# Nanobody design against an archaeal MoaD/ThiS family protein

A phenylalanine just ahead of the C-terminal serine-glycine-glycine tail is the most distinctive residue of this site. The target, an archaeal MoaD/ThiS family protein, presents it beside a hydrophobic strand surface bordered by loops with prolines and acidic residues.

Target sequence: MIRVTILNPERKVFEIENVKTIFDIMRVLGLNPDAYIAFIDGKPVPEDKKIEDNINVDLMQVFSGG

Starting nanobody (VHH): QVQLAESGGGLVQAGGSLRLSCAASGRTDGLFAMGWFRQAPGKERDFVAGIKIFSGRTYYADSVKGRFTITRDNYKNTLYLQMDSLKPEDTAVYYCKGYDWDDSRGEVNEVWGQGTLVTVSS

Structure prediction before any mutation:
């Protein structure tokens, strides 16, 4: 189980399962991975990073097309 | 601390091209994303294009897709914006933005350059 927090524009928390990478998290949540940065343990990580179970992931939107 | 300096702006005819540069200096090892924004007279600052430094993935505003290309030279710590097929509505001051991870404070710092003017004449 992975706890995911979307930091902006509105803070939202999700618990999701059966994901292997940051890309998988973004797909499950319907987010464009090109527009977000993921953080693990407070540090930014690339989207293809494989993730372990029972961690927290924060997502920050850095680009907006509109 | 990161400092950004843009260059490459100027006057160009519609249909023409320009290449903007943004040189990053100072403590640049915390940069994880960079982008270009623009502000036309009387308007708010709008997103143009961005690049994520770890992955190299890019993201473009719809209005510039297919005409503008963002790239980064990791060796020179320089961000580029190649602008092709320029239109009068591309006239704006173009700003470079950096997202810097401050490990000592555990915080993201957002840094802006001074801007460079692009004027596209019809």

All structures and binding effects here are computed predictions, and none has been measured. Numbering is sequential along each chain and follows no antibody scheme.

At the start, binder F32, Y99, W101 and V108 cover the target's strand residues I37, F39, M60 and V62, while binder F47 and Y59 meet the tail phenylalanine, F63. Binder K52 and R57 form salt bridges with target E47 and D34, respectively. Each variant is made from and compared with the template, meaning the best design so far.

## Variant 1: F54I/D103E/N109D

With F54I/D103E/N109D in place, the binder is predicted to bind about as well as the starting design. In CDR2, I54 keeps the contact with target P46 and trades V45 for P44. In CDR3, the longer E103 turns a glancing contact with target K43 into a salt bridge, while position 109 has no lasting partner either way. The individual effects cannot be separated, and none of the changes is kept.

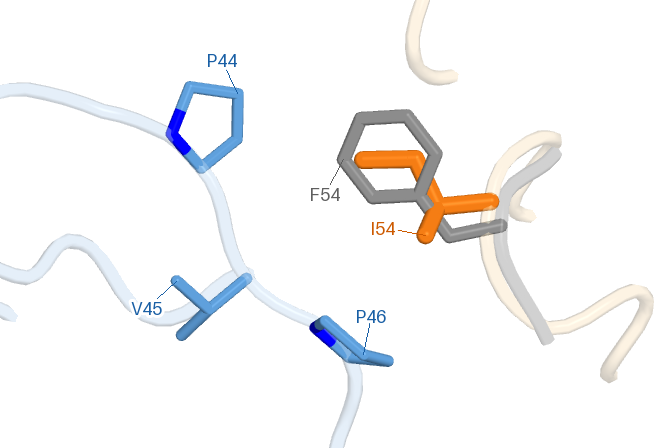
F54I beside target P44, V45 and P46, with the old side chain in gray, the new one in orange and target residues in blue. Each close-up shows one of several predicted models, with close polar atoms joined by dashes; the discussion ignores those that don't recur across predictions.

## Variant 2: F54L

Upon F54L, the complex is predicted to form more readily. Leucine retains the phenylalanine's contacts with target V45 and P46 and adds P44, so a flexible aliphatic side chain may follow this proline-rich loop better than a flat ring. F54L enters the template.

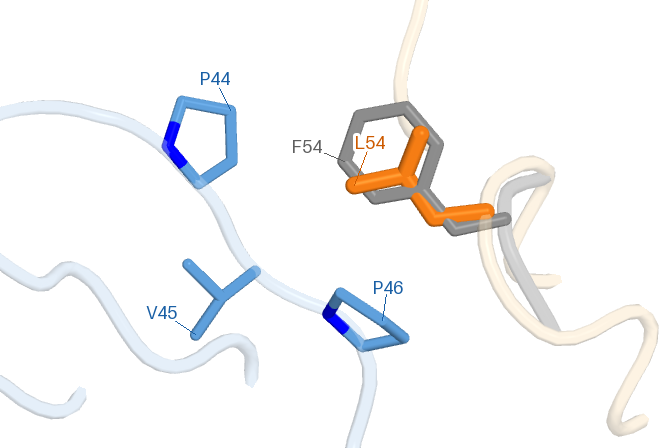
F54L with target P44, V45 and P46.

## Variant 3: F32Y

The F32Y variant, modelled with the target, appears to be a weaker binder. Either ring at this CDR1 position lies against target I37, F39 and P44, but binder D103 loses a salt bridge that it makes to target K43 in the template. The added hydroxyl may be poorly accommodated in this pose, though the local contacts show no cause. The template keeps F32.

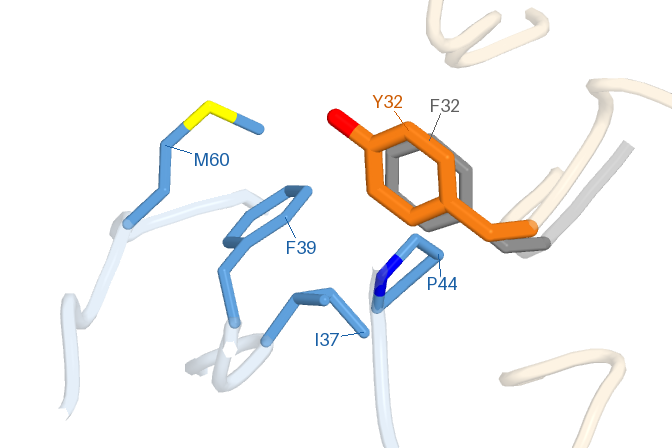
F32Y with target I37, F39, P44 and M60.

## Variant 4: S55K

With S55K in CDR2, predicted binding is weaker. Serine hydrogen-bonds to target E47, whereas lysine rests against P46 and pairs with D48; the bridge from binder D103 to target K43 also disappears. The new charge pair apparently does not repay those losses, and S55 stays.

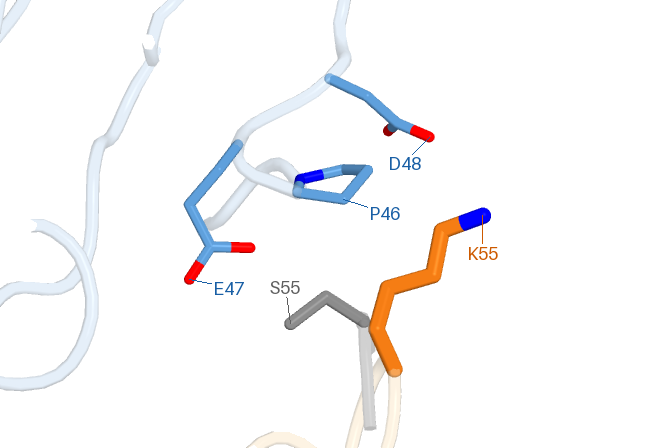
S55K with target P46, E47 and D48.

## Variant 5: L54G

Upon L54G, the complex is expected to form less readily. Glycine gives up the leucine's hold on target P44, V45 and P46. Binder F32, S55 and D103 also lose their respective contacts with target P44, E47 and K43, suggesting that a side chain at 54 steadies this whole edge. L54 is retained.

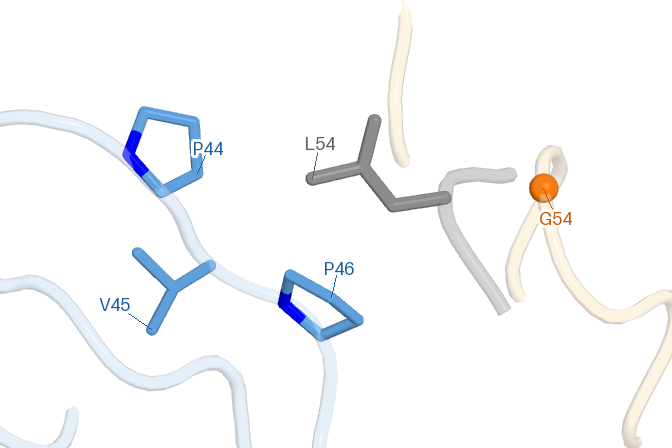
L54G with target P44, V45 and P46.

## Variant 6: K52L

The K52L variant is modelled as a stronger binder. In CDR2, lysine hydrogen-bonds to the backbone of target P33 and Y36 and pairs with E47; leucine offers only nonpolar contact with I37 and F63. Binder R57 also loses its bridge to target D34. Hydrophobic burial may outweigh these polar bonds here, since a partly buried charge is costly to strip of water. K52L joins F54L in the template.

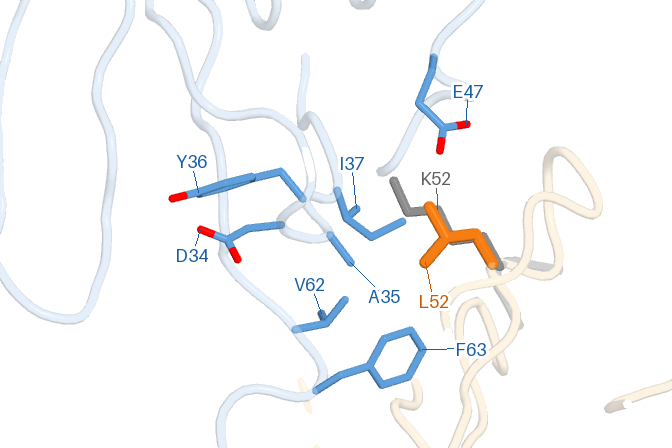
K52L with target D34, Y36, I37, E47 and F63.

## Variant 7: A33I/L52Y/Y99W

With A33I/L52Y/Y99W in place, the binder is predicted to bind far worse. The original residues, one in each CDR, all touch target F63, with L52 also reaching I37 and Y99 reaching M60 and V62. The variant cannot be placed reliably on the target. Enlarging all three plausibly crowds F63, but no single change can be blamed, and the template stands.

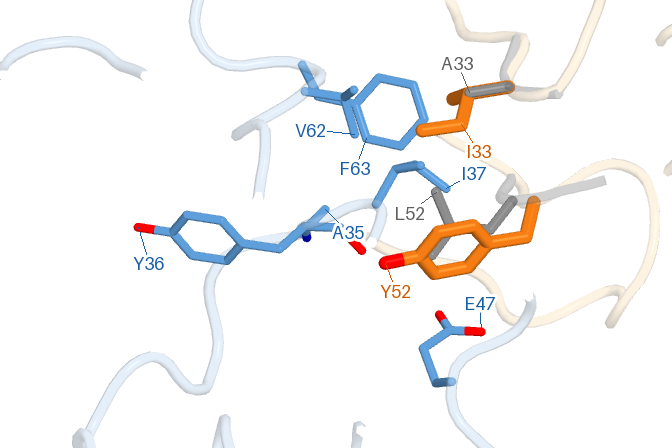
L52Y and A33I, with the variant laid onto the template's pose, near target I37, E47, V62 and F63.

## Variant 8: Y99D

Upon Y99D, the complex is predicted to form far less readily. The CDR3 tyrosine covers target M60, V62 and F63 and hydrogen-bonds to the F63 backbone; with aspartate, no dependable binding arrangement emerges. In this template, a short charged side chain probably leaves too much of that hydrophobic patch uncovered. The change is not kept.

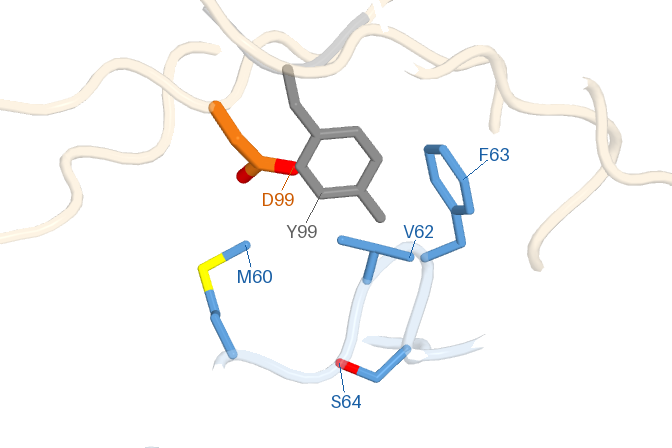
Y99D with target M60, V62, F63 and S64.

## Variant 9: F32Y

The F32Y variant, now modelled on the template carrying L52, again seems a weaker binder. The pose shifts, and the ring leaves target I37 for F39, P44 and M60. Binder R57 gains bridges to target D34 and E47, and binder W101 reaches target L7. However, binder L54 loses target V45 and P46, and binder S55 loses its bond to E47, which may cost more than the gains provide. The template is unchanged.

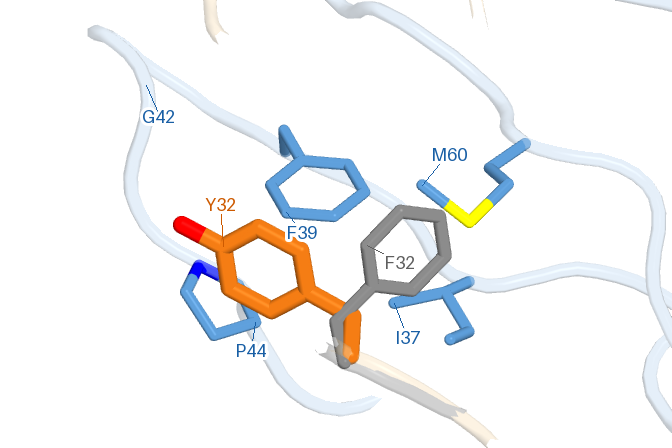
F32Y, with the old binder laid onto the new pose, near target I37, F39, P44 and M60.

## Variant 10: F32Y/L52K/Y99D

With F32Y/L52K/Y99D in place, predicted binding improves. The pose shifts, and the ring at 32 again moves from target I37 to F39, P44 and M60. D99 gives up the tyrosine's nonpolar contacts with target M60 and F63 but keeps V62 and the F63 backbone bond. The restored K52 touches target I37 and F63 as leucine does, adding an E47 salt bridge and hydrogen bonds to the backbone of P33, D34 and Y36.

Elsewhere, binder A33 gains target V62, binder F37 meets target S64, and binder K97 bonds to the S64 backbone. Binder L54 and S55 lose the same contacts as in variant 9.

F32Y and Y99D each fare worse alone, and leucine beats lysine at 52 in variant 6, so the changes appear to depend on one another. One possibility is that Y32 takes over M60, making a large ring at 99 dispensable. All three enter the template.

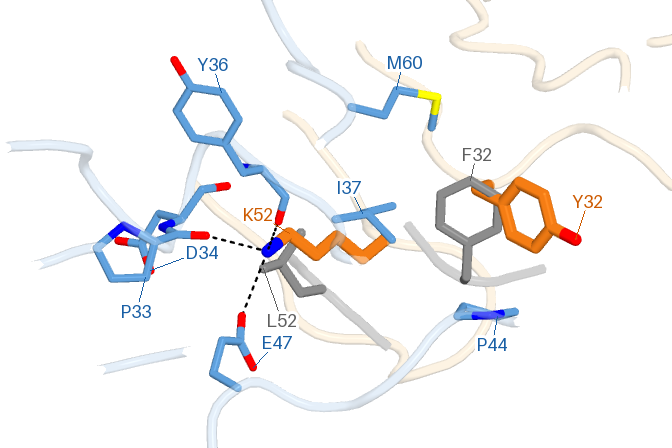
L52K and F32Y with target P33, D34, Y36, I37, P44, E47 and M60.

## Variant 11: R57K

Upon R57K, the complex is expected to form about as readily. In this template the CDR2 arginine has no persistent partner, while lysine pairs with target E47. That bridge may add little because binder K52 already engages the same carboxylate. R57 stays.

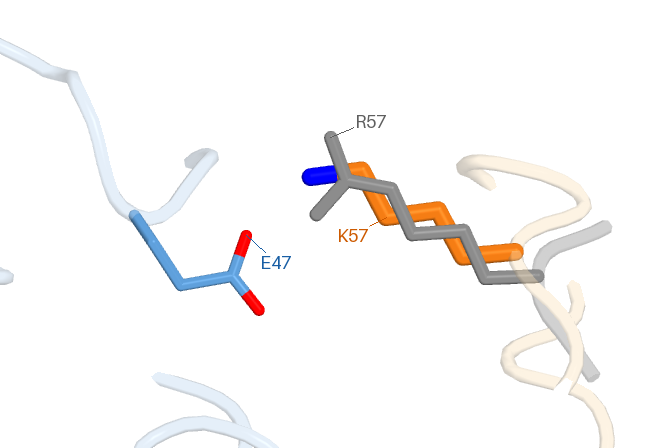
R57K with target E47.

## Variant 12: D100Y

The D100Y variant is modelled as a much weaker binder. The CDR3 aspartate only grazes target M60, and tyrosine makes no lasting contact. So small a difference in contacts does not explain so large a loss. The template keeps D100.

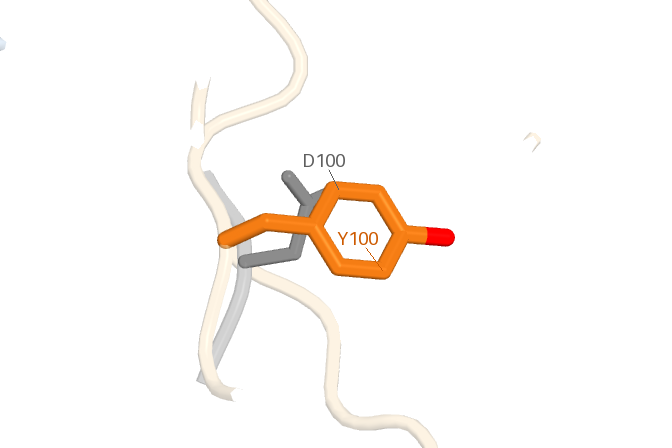
D100Y, with the old binder laid onto the new pose and no target residue close enough to be drawn.

## Variant 13: Y59K

With Y59K in CDR2, the binder is predicted to bind worse. Tyrosine spans target D34 and F63, whereas lysine keeps only F63 and forms no bridge to the acidic D34. Binder K52 also loses its bond to the D34 backbone, suggesting that the ring helps seat that loop. Y59 is retained.

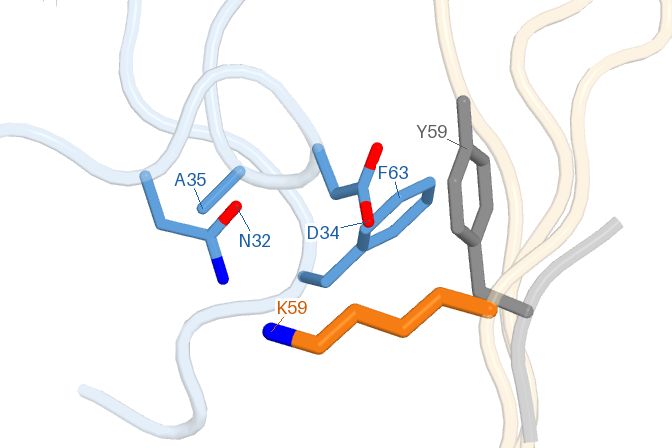
Y59K with target N32, D34, A35 and F63.

## Variant 14: D100W

Upon D100W, the complex is predicted to form about as readily as with the template. Tryptophan, like aspartate, merely brushes target M60. This tolerance argues against either bulk or lost charge as a simple explanation for the D100Y result. The change is not carried forward.

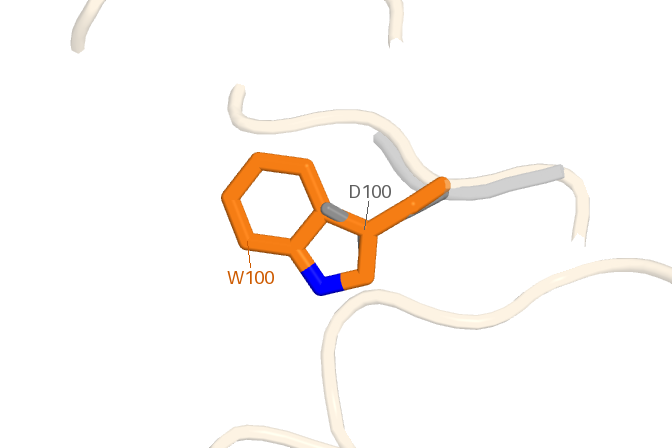
D100W, with no target residue close enough to be drawn.

## Variant 15: Y59W

The Y59W variant, modelled in the complex, appears to bind far more weakly. Tryptophan keeps the contact with target D34 but loses F63, and binder K52 again loses its D34 backbone bond. Aromatic character alone seems insufficient, perhaps because the broader indole cannot sit as tyrosine does. Y59 stays.

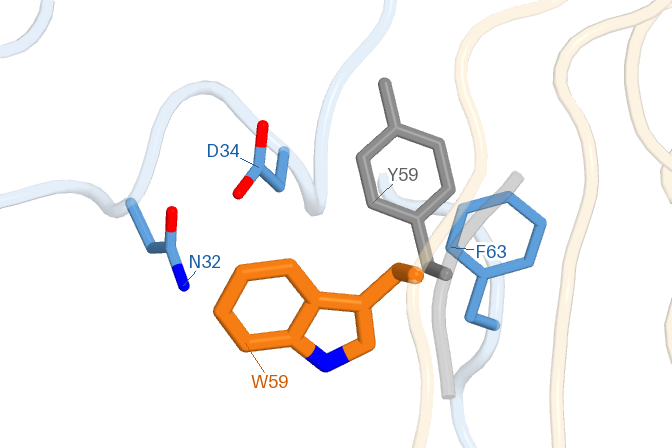
Y59W with target N32, D34 and F63.

## Variant 16: L54V

With L54V in place, the binder is predicted to bind better. In the shifted pose, leucine reaches only target P44, and valine does the same, so the contacts do not explain the gain. A shorter, β-branched side chain may make that contact with less loss of freedom. L54V enters the template.

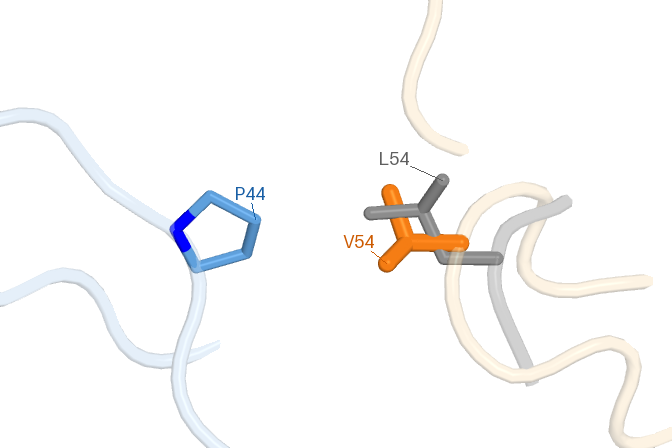
L54V with target P44.

## Variant 17: R57K

Upon R57K in the V54 template, predicted binding is about the same. Arginine now forms a salt bridge with target E47, and lysine reproduces it, consistent with either positive side chain serving here. The template keeps R57.

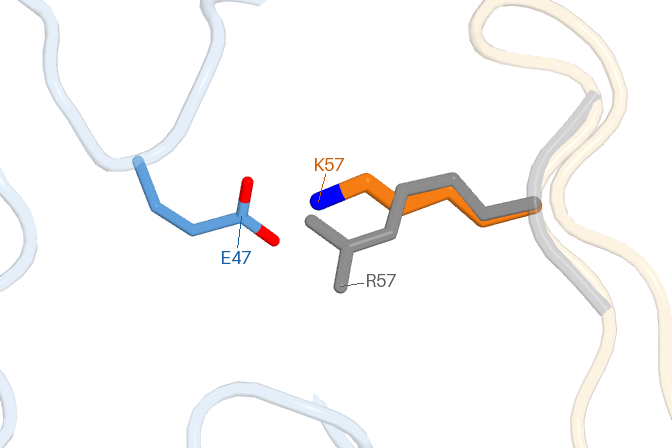
R57K beside target E47.

## Variant 18: Y32H/A33P/K52R

The Y32H/A33P/K52R variant is modelled as a far weaker binder. In the template, Y32 covers target F39, P44 and M60, A33 meets target V62 and F63, and K52 ties the target's backbone at P33, D34 and Y36 to E47. The variant finds no trustworthy pose. Histidine is more polar, proline constrains CDR1 and arginine needs more room, so any of them could contribute. None is kept.

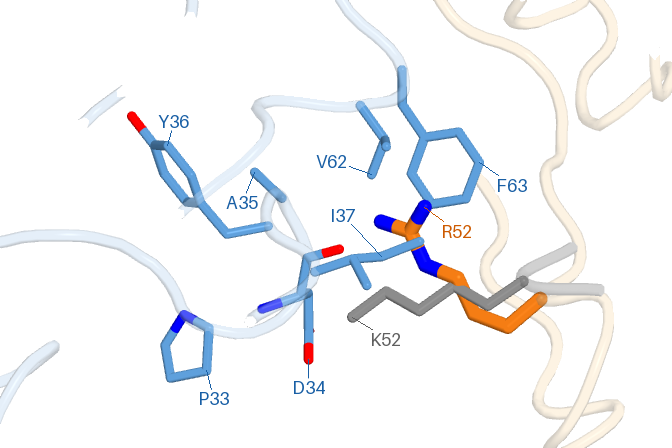
K52R, with the variant laid onto the template's pose, near target P33, D34, Y36, I37 and F63.

## Variant 19: Y59G

With Y59G in place, predicted binding is far worse. Glycine loses the tyrosine's contacts with target D34 and F63. Binder A33 also parts from F63, binder D99 loses its bond to the F63 backbone, and binder W101 leaves target M60. The ring thus appears to support the interface well beyond its own contacts, and Y59 is retained.

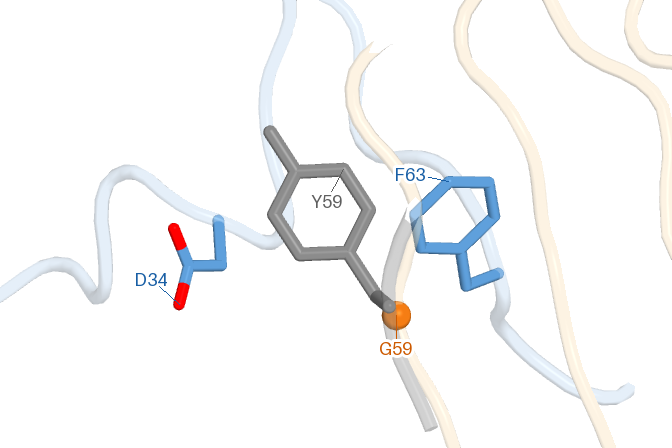
Y59G with target D34 and F63.

## The final design: F32Y/F54V/Y99D

The best design is variant 16, which is predicted to bind far better than the start and has a confidently modelled interface. Position 52 has returned to lysine, leaving F32Y/F54V/Y99D as the net changes.

Final sequence: QVQLAESGGGLVQAGGSLRLSCAASGRTDGLYAMGWFRQAPGKERDFVAGIKIVSGRTYYADSVKGRFTITRDNYKNTLYLQMDSLKPEDTAVYYCKGDDWDDSRGEVNEVWGQGTLVTVSS

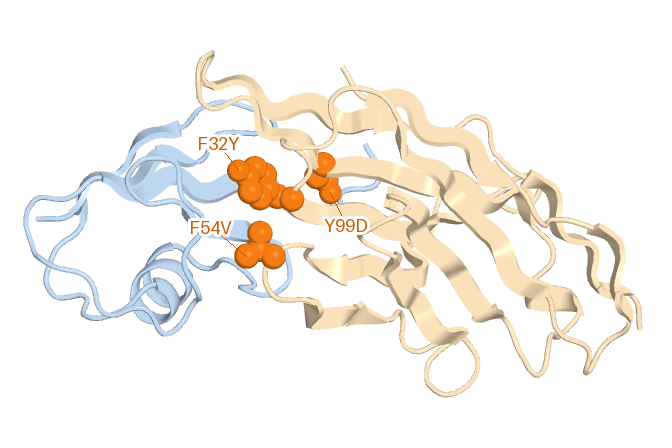
The whole final complex, with the target in pale blue, the binder in pale orange and side chains that differ from the start as orange spheres.

## What this target wants from a binder

The predictions favor a binder that surrounds target F63, here with A33, F37, F47, K52 and Y59. Tyrosine at 59 spans target D34 and F63 and outperforms lysine, tryptophan and glycine. Along the target's tail, binder D99 and K97 bond to the backbone, and framework F37 and W112 meet G65. Binder Y32, W101 and V108 supply hydrophobic cover around target L7, F39 and M60, although 101 and 108, like 97 and the framework positions, remain untested.

Binder positions 32, 52 and 99 are best chosen together. With F32 and Y99, the predictions favor leucine at 52, but Y32, K52 and D99 as a set do better still. Position 54 favors an aliphatic side chain against the target's P44 loop, leucine in the earlier pose and valine in the later one. Position 57 accepts arginine or lysine.

The predictions disfavor glycine at 54, lysine at 55, tyrosine at 100, and F32Y or Y99D alone. Both combinations that replace A33 while enlarging residue 52 also fare very poorly. Variants that add a salt bridge from position 55, 57 or 103 show no predicted gain, so the models favor close hydrophobic fit and backbone hydrogen bonds around target F63 over extra charge pairs at the rim.